Biochemist: The target is the bacterial peptide methionine sulfoxide reductase MsrB: MIGEDASTAQQSDSLVQSINQRFLKKDSESLKQALTPLQYEVTQHAGTEPPFRNEYWDHHAEGIYVDIVSGEPLFASVHKFNSGTGWPSFYRPISEQYMQFKTDYELWMPRTEVRSRYADSHLGHVFNDGPAPTGLRYCINSASLKFIAKQDMQAAGYGEWLALFESDAQS

The starting nanobody, numbered sequentially along its chain, is: EVQLVESGGGLVQPGRSLTLSCAASGFTFRFYAMGWYRQAPGKQRELVAAIWSDITYYADSVKGRFTISRDNAKNSIYLQMNSLRPEDTALYYCAAFDPFTGKIAYWGQGTQVTVSS

Structural biologist: Every structure here, and every verdict on whether binding rises, falls or holds, is computed rather than measured.

Biochemist: What do R30F in CDR1 and S53R in CDR2 do together?

Structural biologist: Binder R30 hydrogen-bonds to the backbone of target D129, and S53 grazes target N128. Predicted affinity decreases. The mutant has no reliable pose; losing the hydrogen bond may hurt, but either mutation could be responsible. The starting design remains the incumbent.

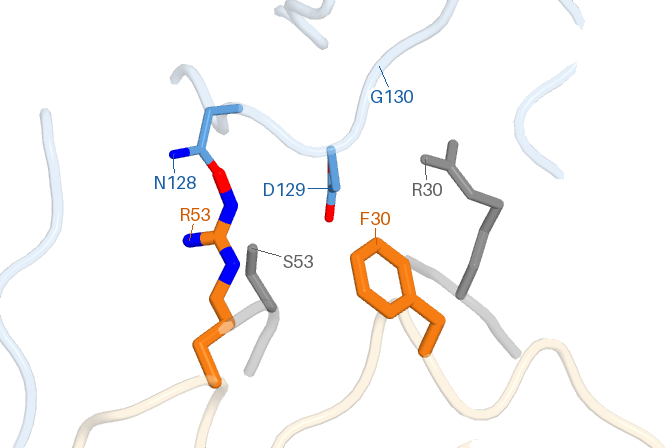
R30F and S53R near target N128, D129 and G130, with old side chains gray, new ones orange and target residues blue. The close-ups each come from a single predicted structure, whose polar contacts are dashed; the text goes by what most predictions agree on, which may be fewer bonds.

Biochemist: And Y32P, in CDR1?

Structural biologist: Y32 only brushes target T85. The mutation is predicted to impair binding, and the mutant cannot be placed with confidence. With so little contact to lose, the likelier cause is proline distorting the loop.

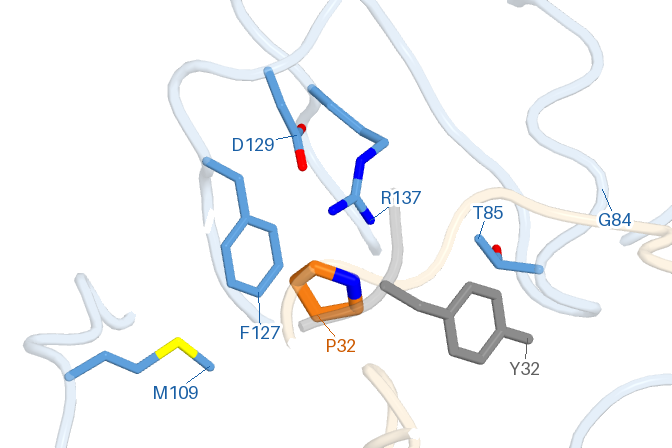
Y32P laid onto the incumbent's pose, near target G84, T85 and R137.

Biochemist: What about F100T in CDR3?

Structural biologist: F100 nestles among target T48, W87, G124, C139 and N141, while its backbone hydrogen-bonds to target R111 and H125. This mutant is expected to be a weaker binder. Its pose is uncertain, but threonine is probably too small to replace a ring here.

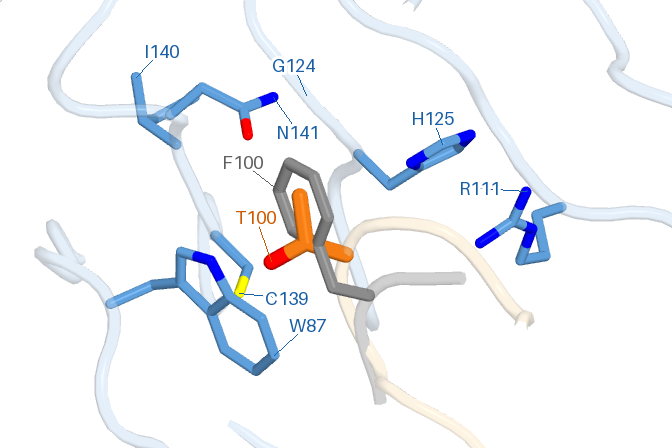
F100T among target W87, R111, H125, C139 and N141.

Biochemist: How does A50Y in CDR2 fare?

Structural biologist: A50 lies against target W108. Predicted affinity is lower with tyrosine. No dependable pose emerges, though a bulky ring may simply not fit where a methyl group meets the tryptophan.

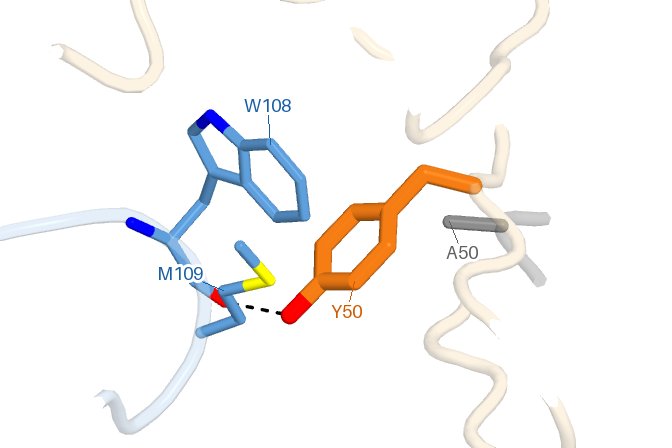
A50Y beside target W108 and M109.

Biochemist: Suppose CDR1 takes both R30S and F31I.

Structural biologist: R30 bonds to the target's D129 backbone, and F31 contacts target F81, S83, T85, D129 and R137. The pair is predicted to impair binding. The new contacts are unclear. Both side chains shrink and may lose their reach, but their effects cannot be separated.

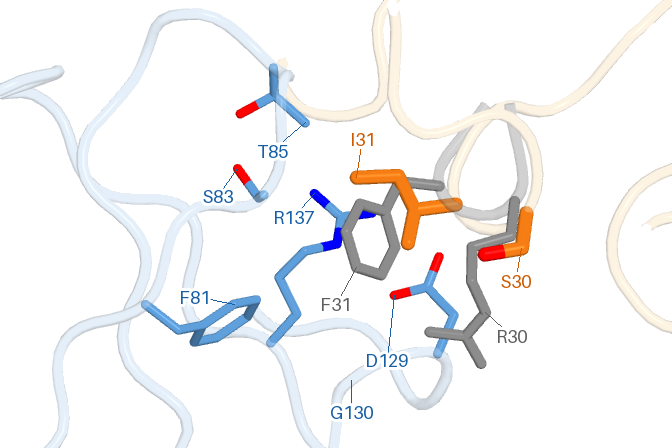
R30S and F31I near target F81, S83, T85, D129 and R137.

Biochemist: What about F31S with I51V in CDR2?

Structural biologist: F31 covers that same broad patch, whereas I51 hardly reaches target W108. Predicted affinity decreases, with no trustworthy pose. Removing the aromatic ring seems the likelier cause, although neither mutation appears alone.

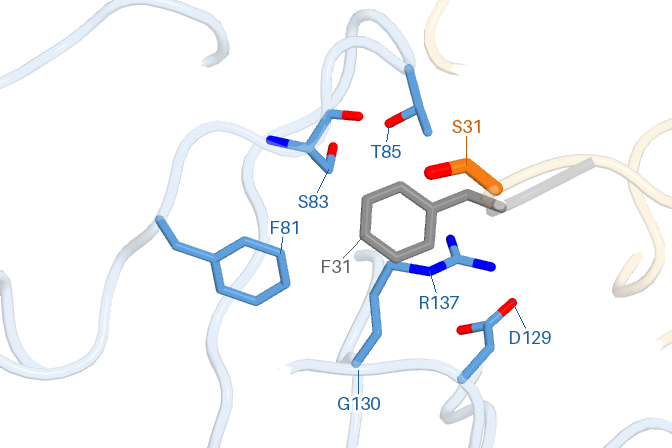
F31S laid onto the incumbent's pose, near target F81, T85 and R137.

Biochemist: Does T28Q in CDR1 change anything?

Structural biologist: T28 rests against target G84. Predicted affinity is essentially unchanged, so the incumbent stays. Glutamine meets the same glycine, suggesting that its extra length finds nothing useful.

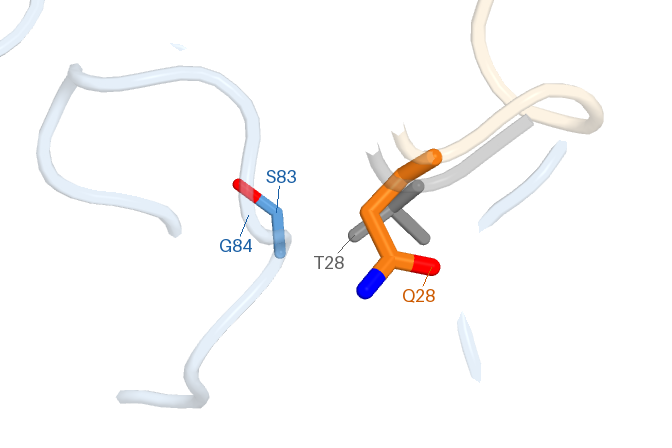
T28Q beside target S83 and G84.

Biochemist: And Y32G combined with D98N in CDR3?

Structural biologist: Y32 skims target T85, and D98 leans on target W87. Predicted affinity is lower, and the binding geometry is unresolved. Glycine might loosen CDR1, or the aspartate's charge might matter; the pair cannot tell us which.

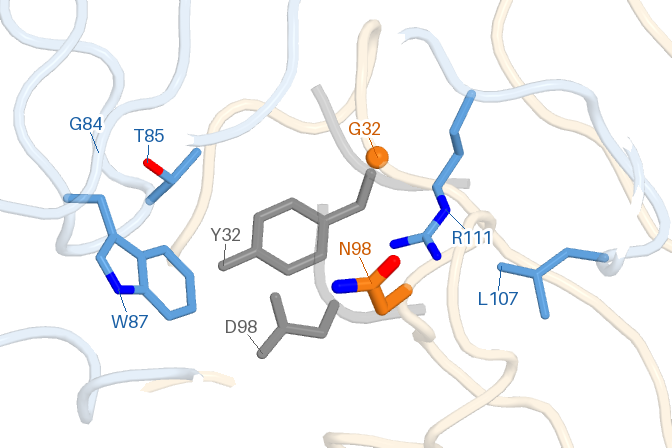
Y32G and D98N laid onto the incumbent's pose, near target T85, W87 and R111.

Biochemist: What happens with T101Y in CDR3?

Structural biologist: The backbone of T101 hydrogen-bonds to target R111. Tyrosine is predicted to impair binding. Without a credible pose, I can only suggest that its bulk displaces the loop.

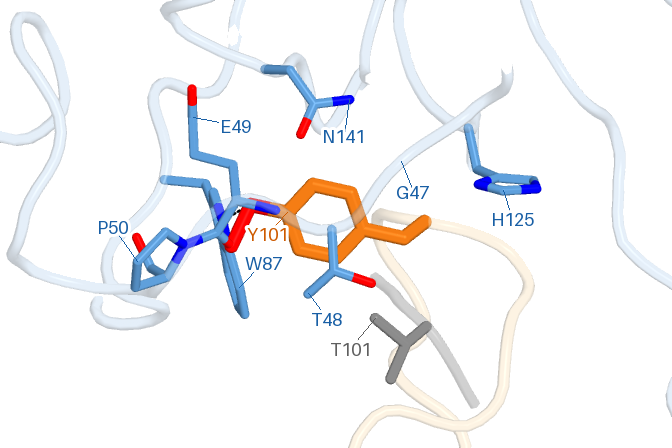
T101Y near target T48, W87, H125 and N141.

Biochemist: How about W52F in CDR2 together with F100H?

Structural biologist: W52 touches target W108, M109, F127 and N128 and hydrogen-bonds to D129, while F100 occupies the site around target W87 and C139. Predicted affinity increases, making this mutant the incumbent. F52 retains the W108, M109 and F127 contacts. H100 still meets W87 and C139, keeps the backbone bonds and adds a hydrogen bond to target N141. A polar ring plausibly suits this partly polar pocket, though W52F may also contribute.

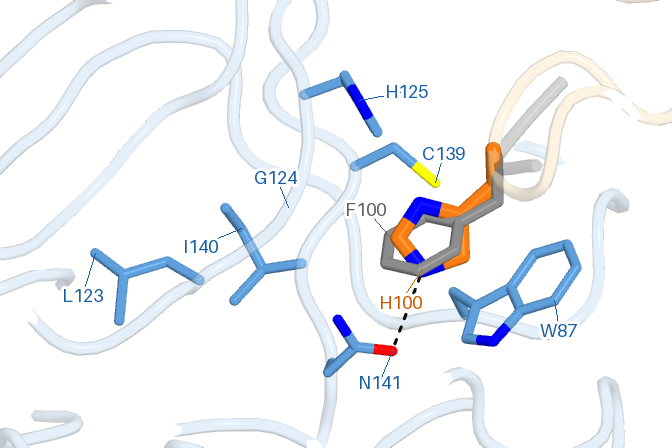
F100H among target W87, H125, C139 and N141.

Biochemist: On that background, what does S53Q do?

Structural biologist: S53 makes only glancing contact with target N128. Predicted affinity is much higher, and the mutation is carried forward. Q53 hydrogen-bonds to N128, probably because its longer side chain spans a gap that serine cannot. Elsewhere, binder Y32 settles against target T85, and framework L47 loses contact with target W108.

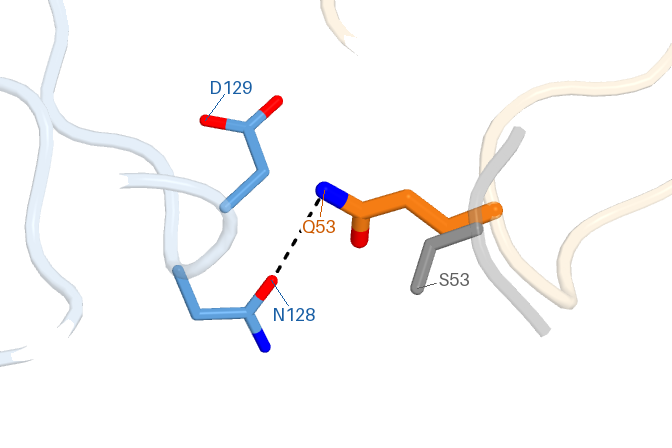
S53Q beside target N128 and D129.

Biochemist: What about D54G in CDR2 with F97K in CDR3?

Structural biologist: D54 has no consistent target contact, and F97 now only grazes target L107, W108 and M109. Predicted affinity holds about level, so neither is kept. Neither new residue steadily engages the target, which may explain the tolerance. Binder R30 gains packing against target D129, while T28 loses a hydrogen bond to the target's S83 backbone.

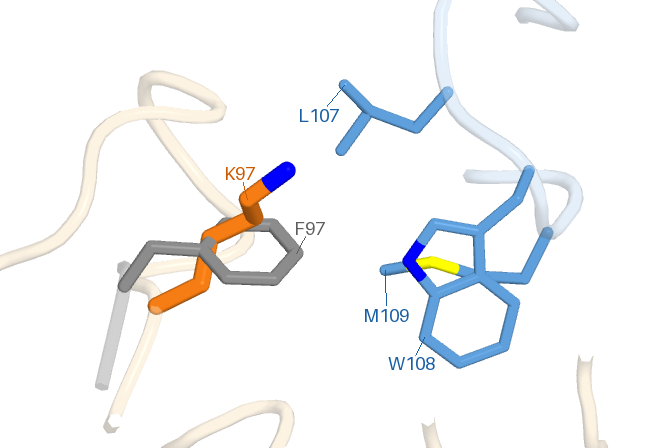
F97K near target L107, W108 and M109.

Biochemist: And I55L in CDR2 with H100Y?

Structural biologist: I55 sits against target W108 and M109. H100 contacts target W87, G124 and C139, hydrogen-bonding to H125 and N141 by its side chain and to R111 and H125 by its backbone. Predicted affinity decreases sharply. L55 shifts to target P110, and Y100 packs more widely but loses its hydrogen bonding to H125. Binder A33 gains target M109, while Y32 leaves target T85. Extra packing may not repay lost polar contacts, though leucine could share the blame.

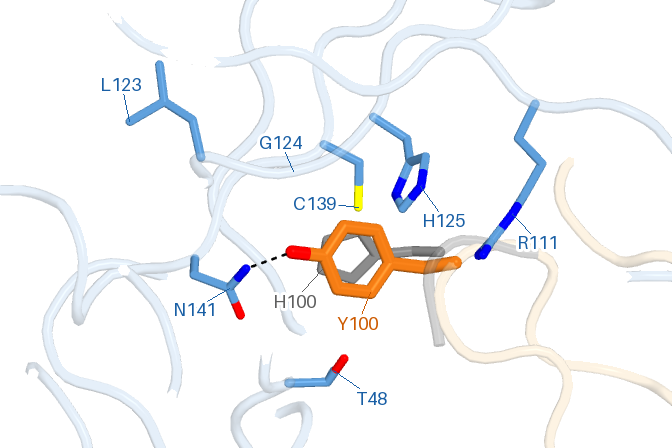
H100Y among target T48, R111, H125, C139 and N141.

Biochemist: What if H100F comes with T101P?

Structural biologist: H100 holds that hydrogen-bond network, and T101 now rests on target T48 and W87. The mutant is expected to be a far weaker binder, and its placement is uncertain. Phenylalanine cannot make histidine's side-chain bonds, and proline may bend CDR3 out of shape.

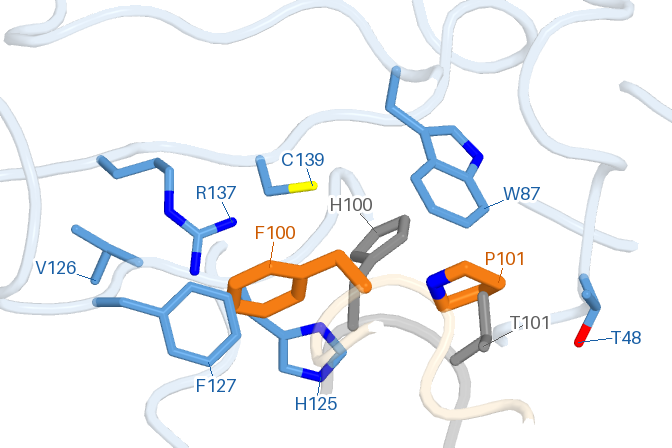
H100F and T101P laid onto the incumbent's pose, near target T48, W87, H125 and C139.

Biochemist: How does I55M do alone?

Structural biologist: I55 contacts target W108 and M109. Predicted affinity is about the same, and isoleucine stays. Methionine keeps M109 and exchanges W108 for target P110, apparently an even trade of hydrophobic contacts.

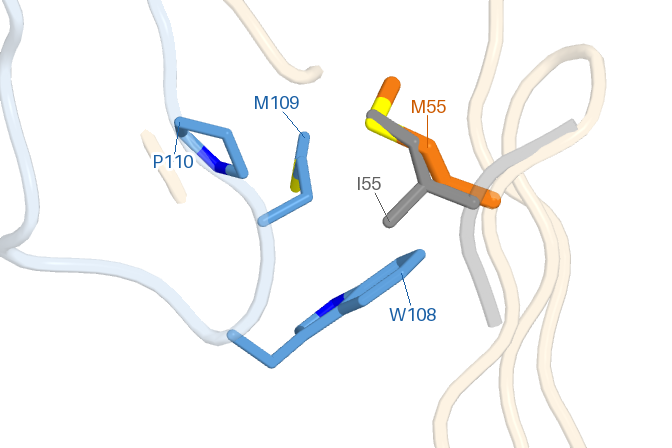
I55M beside target W108, M109 and P110.

Biochemist: And F97L?

Structural biologist: F97 lightly brushes target L107, W108 and M109. Leucine is predicted to improve binding and joins the incumbent. L97 merely skims L107 and M109, so the contacts do not explain the gain. A smaller side chain that stays hydrophobic may sit more comfortably in the loop.

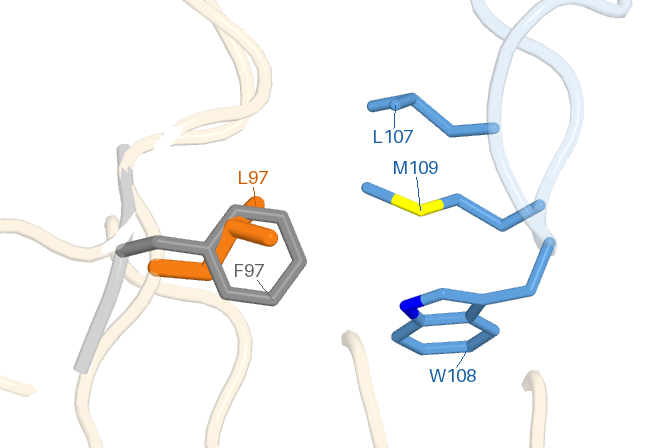
F97L near target L107, W108 and M109.

Biochemist: What do Y32H and H100T do together?

Structural biologist: Y32 lies on target T85. H100 fills its pocket, hydrogen-bonding to target R111, H125, N141 and the C139 backbone. Predicted affinity is far lower, with no convincing pose. That fits threonine again being too short for the pocket, although Y32H may add to the loss.

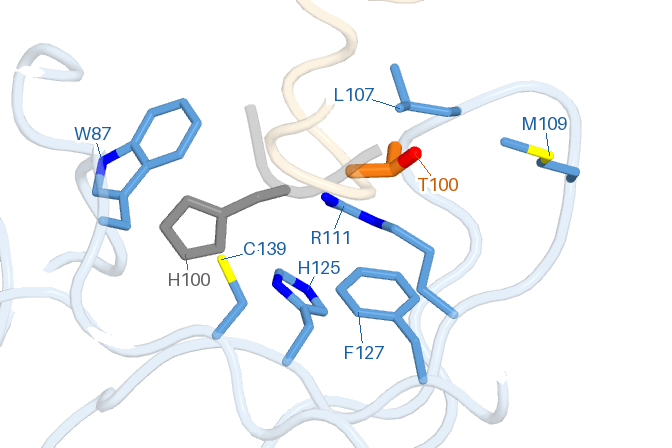
H100T near target W87, R111, H125 and C139.

Biochemist: What about T56M in CDR2?

Structural biologist: T56 scarcely meets target W108. Predicted affinity shows no real change, and the incumbent stands. Methionine's contact is just as marginal, suggesting a peripheral position.

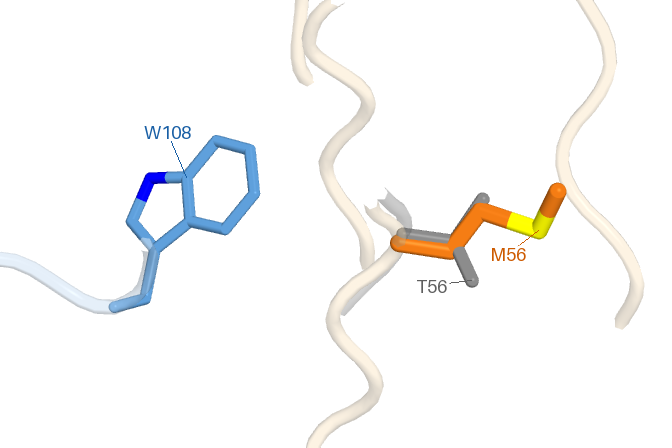
T56M beside target W108.

Biochemist: Which design ranks highest overall?

Structural biologist: The one carrying W52F, S53Q, F97L and F100H. It has a confidently modelled interface and is expected to be a much stronger binder than the start: EVQLVESGGGLVQPGRSLTLSCAASGFTFRFYAMGWYRQAPGKQRELVAAIFQDITYYADSVKGRFTISRDNAKNSIYLQMNSLRPEDTALYYCAALDPHTGKIAYWGQGTQVTVSS

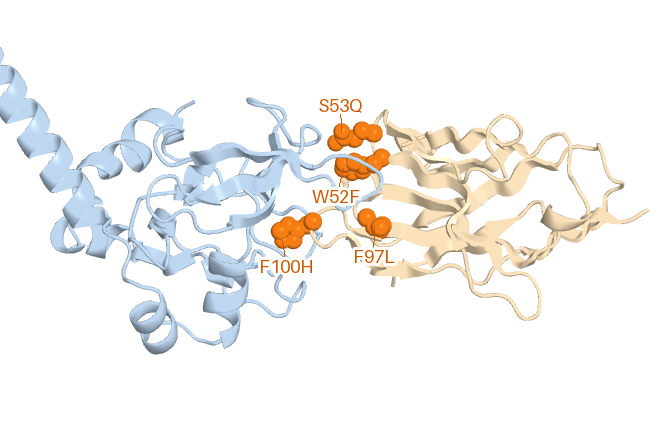
The final complex, with the target pale blue, the binder pale orange and side chains that differ from the start as orange spheres.

Biochemist: So what does this target want from a binder?

Structural biologist: The predictions favor a compact, hydrogen-bonding ring, histidine, at binder position 100, packed against target W87 and C139 and bonded to H125 and N141. Around it, binder D98 and T101 flank W87, and the CDR3 backbone bonds to target R111. Glutamine at 53, reaching target N128, gives the clearest single gain.

They also favor covering the target's hydrophobic W108, M109 and F127 with binder A50, F52, I55 and Y57, with leucine nearby at 97. In CDR1, they favor keeping aromatic F31 and Y32 against target T85, and R30 bonded to the target's D129 backbone.

They disfavor tyrosine at 50 or 101, proline at 32 and threonine at 100. Tyrosine at 100, proline at 101 and smaller residues at 31 also look unfavorable, though only in paired mutations. Binder positions 28, 54 and 56 appear tolerant of the replacements tried.